# Fitting a minibinder to L-2-amino-thiazoline-4-carboxylic acid hydrolase

How do you cover a greasy surface that has charges scattered along it? This site on L-2-amino-thiazoline-4-carboxylic acid hydrolase mixes methionines and other nonpolar side chains, which tend to shed water, with lysines, an aspartate and an arginine, which hold on to it.

The target: MELEQKIKMLQVIYAGALADSVLRMGKEGILEKVALEKREEQMHTGKYRASQFGIDKPEDVFLVLSELFGCANWSVNSDNEGLKAEATKCMLCALAKKIGAQSPCNIFCLDPMEGMIRGLNPDINFEVTETLWSGQKCKVNVLNKK

The starting minibinder, 71 residues long: NNKTEDEILESLKEKYGDLTKVFSEDEIRYMIKEFKDKPDPEFIVLQVLVLKALFGFDDPEALVEDIIEFN

Predicted complex (target, then binder):
């Protein structure tokens, strides 16, 4: 198997493992509790996690995760108000829906990204306005406070 | 392309090893039949069968369009 195919296979397995994990936690009735506990950890460790990926800018949180994990097609646009990130496809969301799981979005995607972005710049608002779970795309605004 | 199910099965074995050691031949042939007209059907069959084996998804065929978009 060539390197590119190995990467795509690992990315599919990764998305599958996360979707299965959400399904199992949901069946045991512990998903919300685990997600809240992980969110606290994500907010505390975000700066260190960003540095481990070589990420030093908020836009790169979306772009590096898109390339490395490959589950969503994030794109980022900047303007004078801040960053707007959008994704129109997500393998994790698609898999989770098709197996009848609850939403994977906070526990495995949005909270980790928020933690890293807040770790890079504590003075931002991370605003999720739409997700593929319930809408047509994922949309996140990363706005400076003031 | 003009590949038969037997040709795709042999191509799968050459590229990725003998999957009949893990999956039934009937299941592999069913997946080949479903995906033979897709781009790179050997890789799609492998991806779907691996998801089924690792996670027990009951209807992995329902994921084909999502997998194609991902690839």
């Amino acid at each position: 198997m060539e390197l590119e195919q190995k990467i795509k296979m690992l990315q599919v397995i990764y998305a599958g493992a996360l979707a299965d994990s959400v399904l199992r936690m949901g069946k045991e009735g512990i998903l919300e509790k685990v997600a809240l506990e992980k969110r606290e950890e994500q907010m505390h460790t975000g700066k260190y996690r960003a540095s481990q990926f070589g990420i030093d800018k908020p836009e790169d949180v979306f772009l590096v995760l898109s390339e490395l994990f490959g589950c969503a097609n994030w794109s980022v646009n900047s303007d004078n108000e801040g960053l707007k990130a959008e994704a129109t496809k997500c393998m994790l969301c698609a898999l989770a829906k098709k197996i009848g799981a609850q939403s994977p979005c906070n526990i495995f995607c949005l909270d980790p990204m928020e933690g890293m972005i807040r770790g890079l710049n504590p003075d931002i608002n991370f605003e999720v306005t739409e997700t593929l779970w319930s809408g047509q795309k994922c949309k996140v605004n990363v706005l400076n406070k003031k | 392309n003009n590949k038969t199910e037997d040709e795709i099965l042999e191509s799968l074995k050459e590229k990725y090893g003998d999957l009949t050691k893990v999956f039934s031949e009937d299941e592999i042939r069913y997946m080949i039949k479903e995906f033979k007209d897709k781009p790179d059907p050997e890789f799609i069959v492998l991806q779907v069968l691996v998801l089924k084996a690792l996670f027990g998804f009951d209807d992995p065929e329902a994921l084909v369009e999502d997998i194609i978009e991902f690839n």

The binder's helix 4 lies along the target's helical stretch from Q5 to D20, while the following loop and helix 5 reach target residues K89 to I99. Every structure and binding outcome here comes from a predictive model, and none from measurement. Each round makes substitutions in the parent, meaning the best binder so far.

## 1. What does I67M do?

Computed binding goes up. In helix 5, isoleucine only grazes the target's M91, whereas methionine settles against it, probably thanks to its longer, flexible chain. Other contacts shift too: binder L51 gains target L95, and binder Y16 lets go of target M1 and Q5. I67M is carried forward.

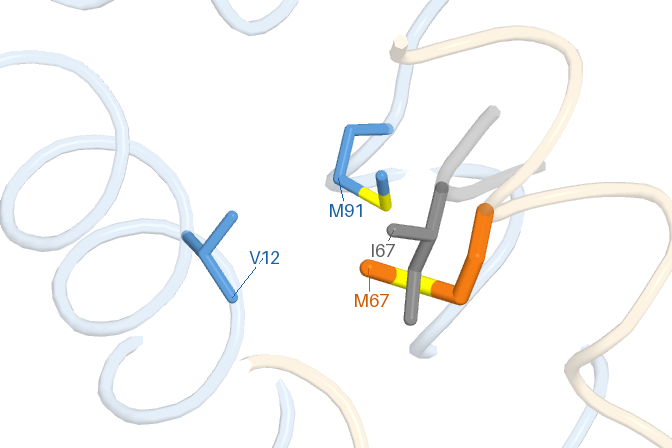
I67M beside target V12 and M91, with the old side chain gray, the new one orange and target residues blue. These views use one predicted model apiece and draw its polar contacts as dashes; the text follows the consensus of the predictions, so the two can differ.

## 2. How does L46V+L51F fare?

The calculation strongly disfavors it. In the parent, these helix 4 leucines cover target M9, V12 and L95. The variant cannot be placed reliably on the target, so there are no new contacts to compare, and either substitution could be responsible.

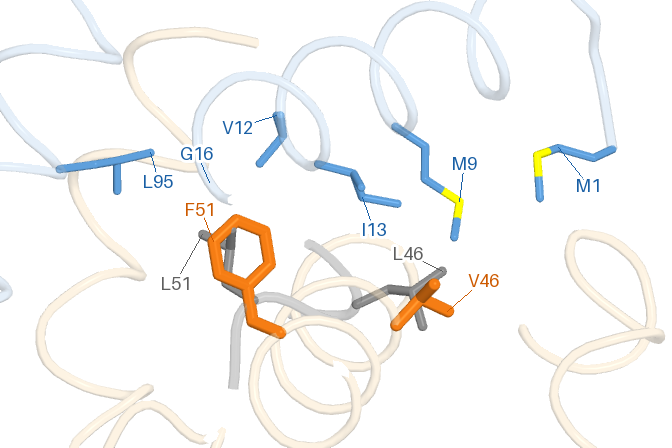
L46V+L51F with target M9, V12, I13 and L95.

## 3. What happens with F57W+F70N?

Computed binding falls steeply. The parent's loop residue F57 rests on target L95 and I99, and F70 in helix 5 meets target K8, V12 and M91. Enlarging one ring and removing the other may disturb both patches, but the modelled complex is too uncertain to tell.

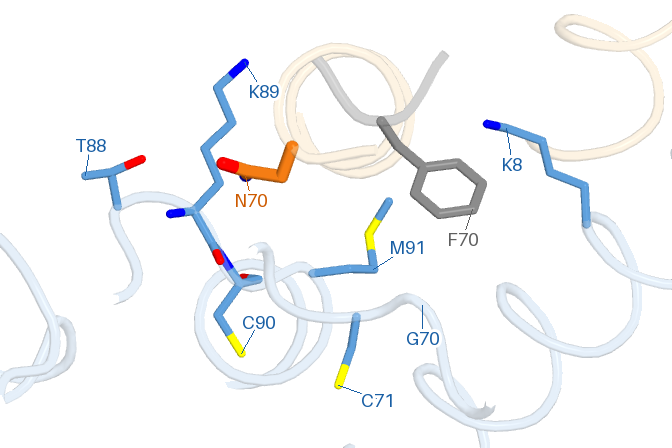
F70N, with the variant laid onto the parent's pose, near target K8, K89, C90 and M91.

## 4. Does L46I make a difference?

Yes, computed binding drops sharply. Leucine lies against target M9, while its isomer leaves the binder without a dependable placement. Isoleucine is similarly greasy but branches nearer the backbone, suggesting that shape matters here.

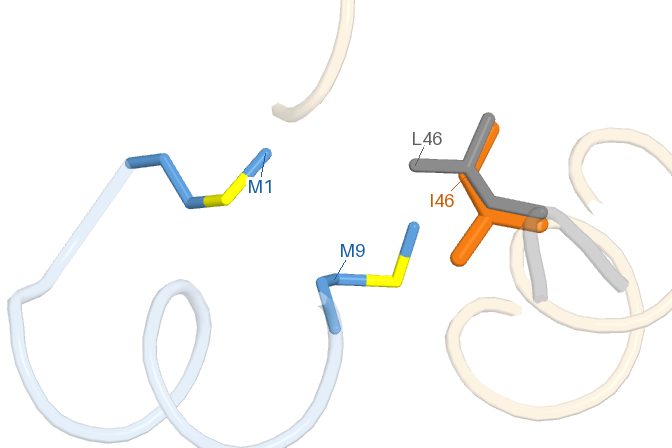
L46I next to target M1 and M9.

## 5. What comes of D66V?

The calculation strongly favors it. The helix 5 aspartate touches target A94, and valine reaches both A94 and L95. A nonpolar side chain likely suits this patch better than a carboxylate that must give up water. Binder F57 also gains target G16 and D20, although binder F70 loses its packing against target K8 and V12. This variant becomes the parent.

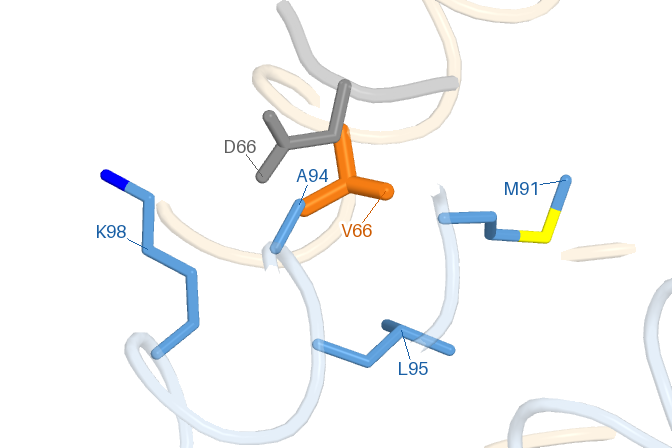
D66V among target M91, A94, L95 and K98.

## 6. Where does K36Y+A62G lead?

Computed binding rises, and both substitutions are kept. Position 36, in helix 3, has no lasting target contact before or after. Glycine at 62, in helix 5, only brushes target K98, where alanine leans on it, and binder F55 picks up target I13. These contacts don't clearly explain the gain, and neither substitution can take sole credit.

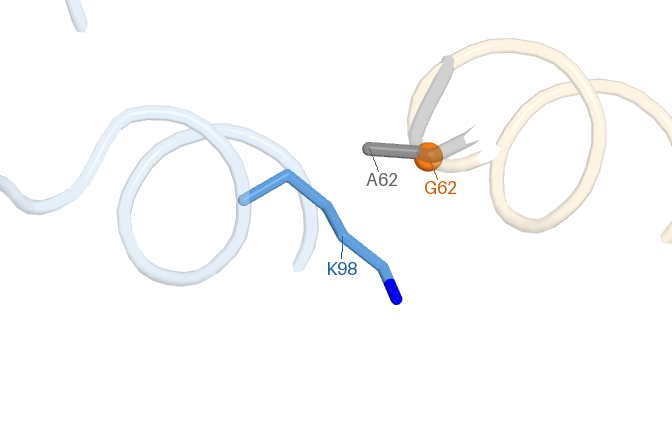
A62G beside target K98.

## 7. What is the effect of F55Y?

Computed binding stays about level, so the parent keeps F55. Both rings extend from helix 4 over target G16, A17 and D20. Tyrosine trades packing against target I13 for hydrogen bonds to the backbone of I13 and A17, which may only repay the cost of burying its hydroxyl.

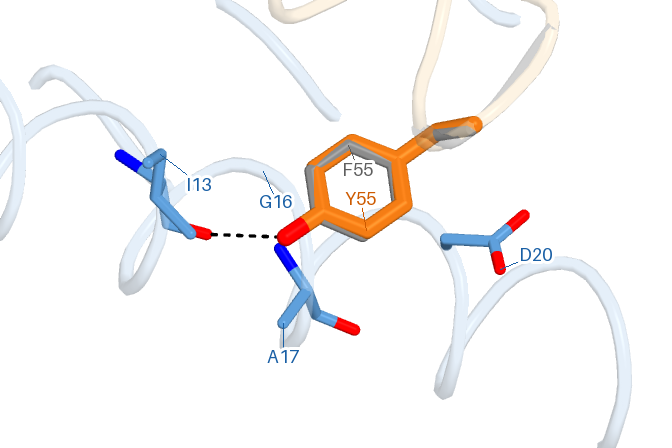
F55Y with target I13, G16, A17 and D20.

## 8. How does Q47W compare?

It is disfavored by the calculation. Tryptophan retains the helix 4 glutamine's contacts with target M9 and V12 and adds K8, while binder F70 loses its backbone hydrogen bond to that lysine. The ring may fit awkwardly, though the contacts give no firm explanation.

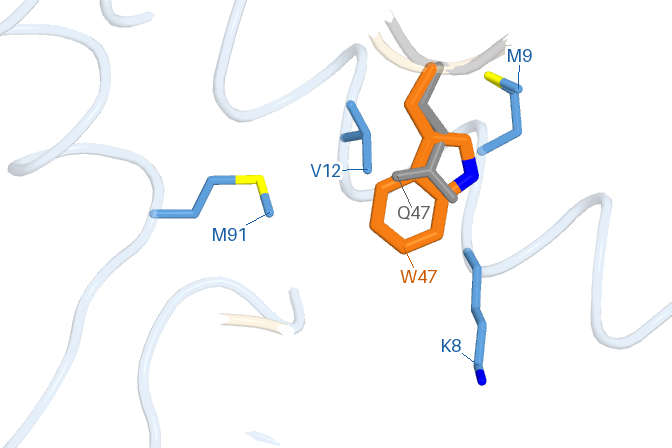
Q47W near target K8, M9, V12 and M91.

## 9. What about Q47L+M67I?

Computed binding goes down. Leucine still meets target M9 and V12, and isoleucine still meets target M91, but binder F43 loses target M9. Undoing round 1 is a plausible cause, though this pair doesn't isolate it.

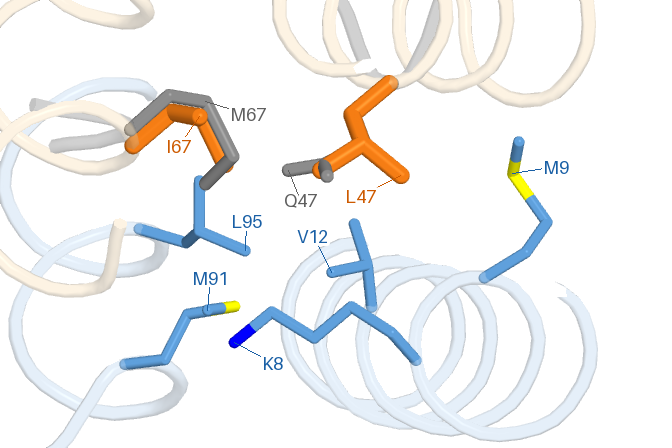
Q47L+M67I with target M9, V12 and M91.

## 10. What does Q47Y+F57K bring?

A large drop in computed binding follows. Tyrosine keeps glutamine's partners, but lysine holds only target I99, giving up the phenylalanine's contacts with G16 and D20. Binder F43 and F55 lose packing too. Replacing a ring with a charge may loosen the interface, although tyrosine could share the blame.

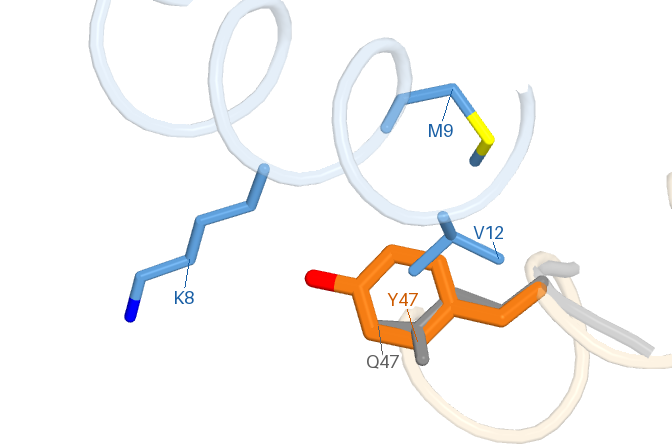
Q47Y beside target K8, M9 and V12.

## 11. How does F43I+L46P turn out?

The calculation disfavors this helix 4 pair. F43 spans target M1, Q5, K8 and M9, whereas isoleucine reaches only Q5. Proline hardly meets target M9, the leucine's partner, and binder D40 loses its hydrogen bond to target Q5. Thinner coverage of the target's helix is the likely cost.

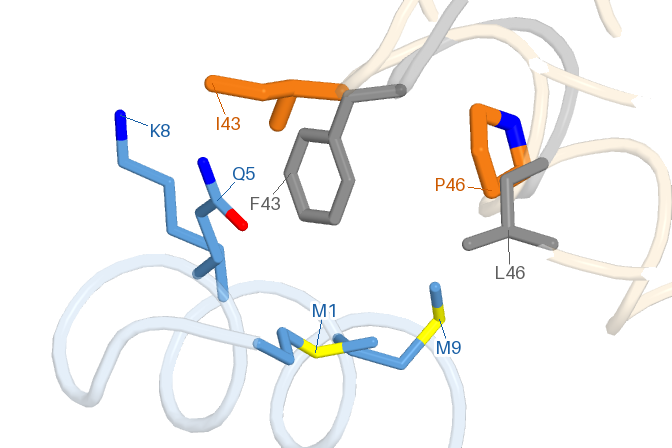
F43I+L46P with target M1, Q5, K8 and M9.

## 12. Does V48I change the picture?

Computed binding is essentially unchanged, and V48 stays. Neither side chain at this helix 4 position makes sustained contact with the target. The backbone hydrogen bond between binder F70 and target K8 disappears here too, so its loss alone probably doesn't explain round 8.

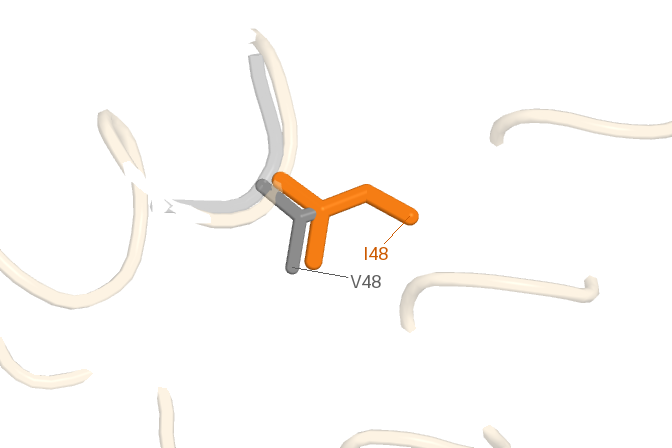
V48I, with no target residue near enough to draw.

## 13. What follows from L51K+G62N?

Computed binding goes far down. Lysine retains the leucine's contact with target V12 but loses L95, and binder M67 parts from target M91. Asparagine adds packing on target K98 and a hydrogen bond to its backbone. A charge among nonpolar residues looks costly, but the two effects can't be separated.

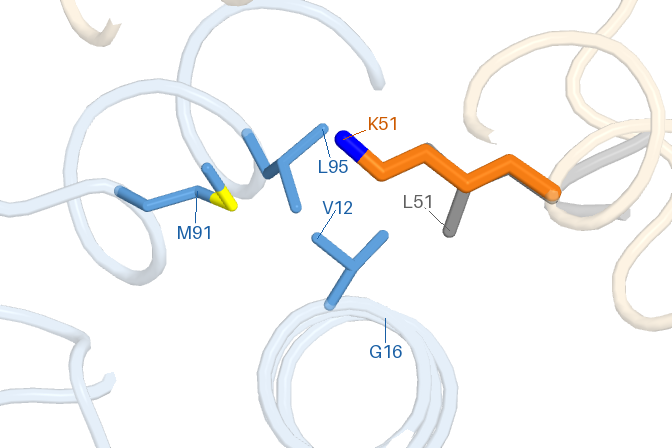
L51K amid target V12, G16, M91 and L95.

## 14. What does F55R do?

It is heavily disfavored. Arginine might seem a natural partner for target D20, yet no salt bridge appears. It abandons the ring's patch on target I13, G16, A17 and D20 and merely skims R24, while binder F57 also loses D20. This surface seems to prefer a flat aromatic face.

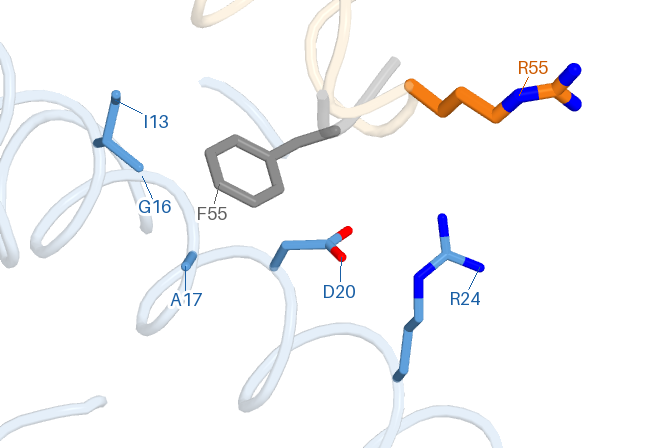
F55R with target I13, G16, A17, D20 and R24.

## 15. How does G62F+F70Y fare?

Computed binding falls a long way. Unlike glycine, phenylalanine covers target A94, L95 and K98. Tyrosine keeps the old ring's hold on target K89, C90 and M91 and adds hydrogen bonds to the backbone of C71, C90 and M91. However, binder F57 slips from target G16 and D20 toward L95. The added bulk may displace the loop, or the hydroxyl may be costly to bury.

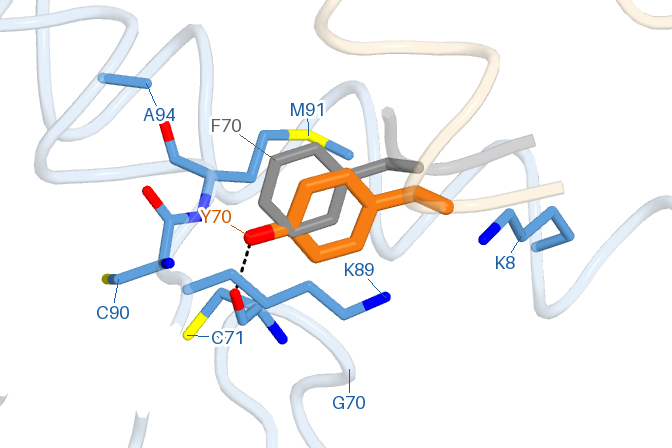
F70Y near target C71, K89, C90 and M91.

## 16. What happens with D40S?

Computed binding holds about steady, and the parent is unchanged. The loop aspartate hydrogen-bonds to target Q5, while serine finds no consistent partner. That bond appears dispensable, perhaps because water can replace it.

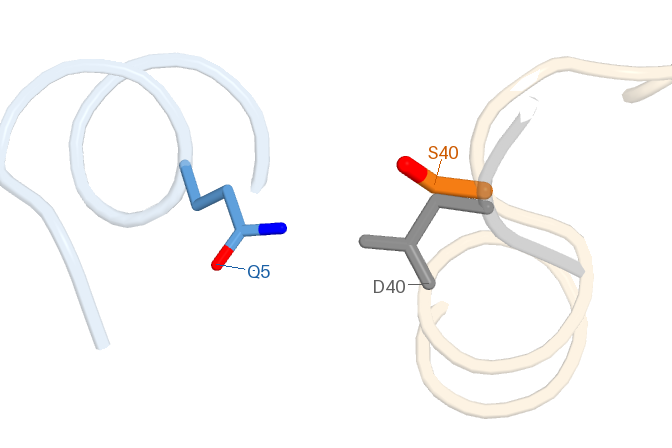
D40S beside target Q5.

## 17. What comes of V66F+M67I?

The pair is disfavored by the calculation. Phenylalanine keeps the valine's contacts with target A94 and L95 but exchanges K98 for M91. Residue 67 moves from target M91 to V12, and binder E65 loses its packing on target K98. The ring may crowd its neighbor, though losing methionine could also account for the decline.

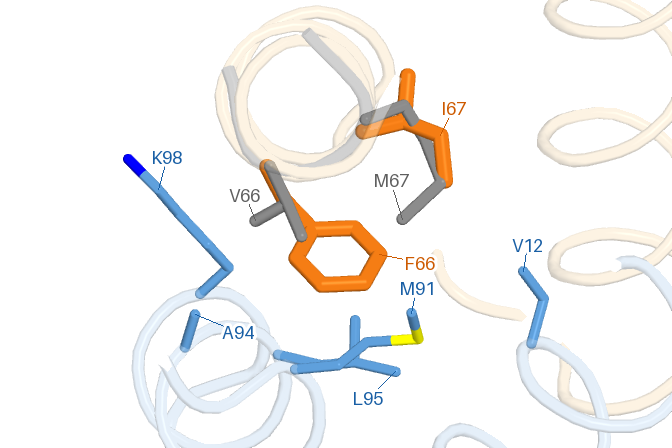
V66F+M67I with target V12, M91, A94, L95 and K98.

## The design that ranks highest

The best design is the one from round 6, carrying K36Y+A62G+D66V+I67M. Its computed binding is far above that of the start, and its interface is predicted with confidence.

Its sequence: NNKTEDEILESLKEKYGDLTKVFSEDEIRYMIKEFYDKPDPEFIVLQVLVLKALFGFDDPEGLVEVMIEFN

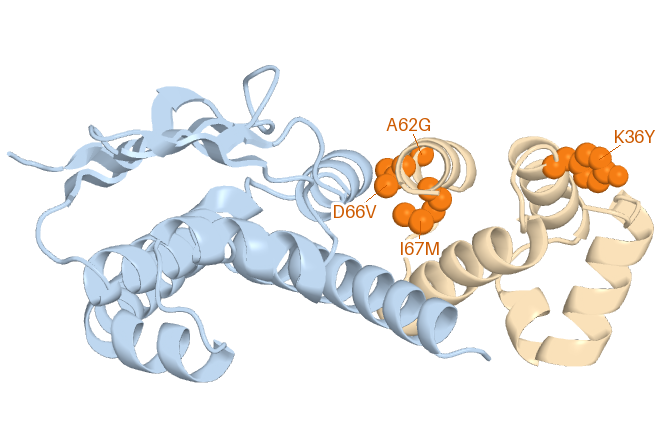
The whole final complex, with the target pale blue, the binder pale orange and side chains that differ from the start as orange spheres.

## What this target wants

The predictions favor a largely nonpolar face on binder helix 4, where F43, L46, V50, L51, L54 and F55 follow the target from M1 to D20. Position 46 prefers leucine even over its isomer, and 55 accepts phenylalanine or tyrosine. No variant that replaces Q47 comes out ahead.

Beyond that helix, the favored binder has F57 bridging target G16, D20 and I99, a compact nonpolar V66 on target A94 and L95, a flexible M67 on target M91, and F70 against target K89 to M91. Glycine at 62 is favored, though it is tested only alongside Y36.

The calculations argue against aspartate at 66, arginine at 55 and tryptophan at 47. Paired substitutions also cast doubt on lysine at 51 or 57, proline at 46, and bulky rings at 62 or 66. At this site, predicted binding seems to depend more on well-fitted nonpolar side chains than on extra hydrogen bonds.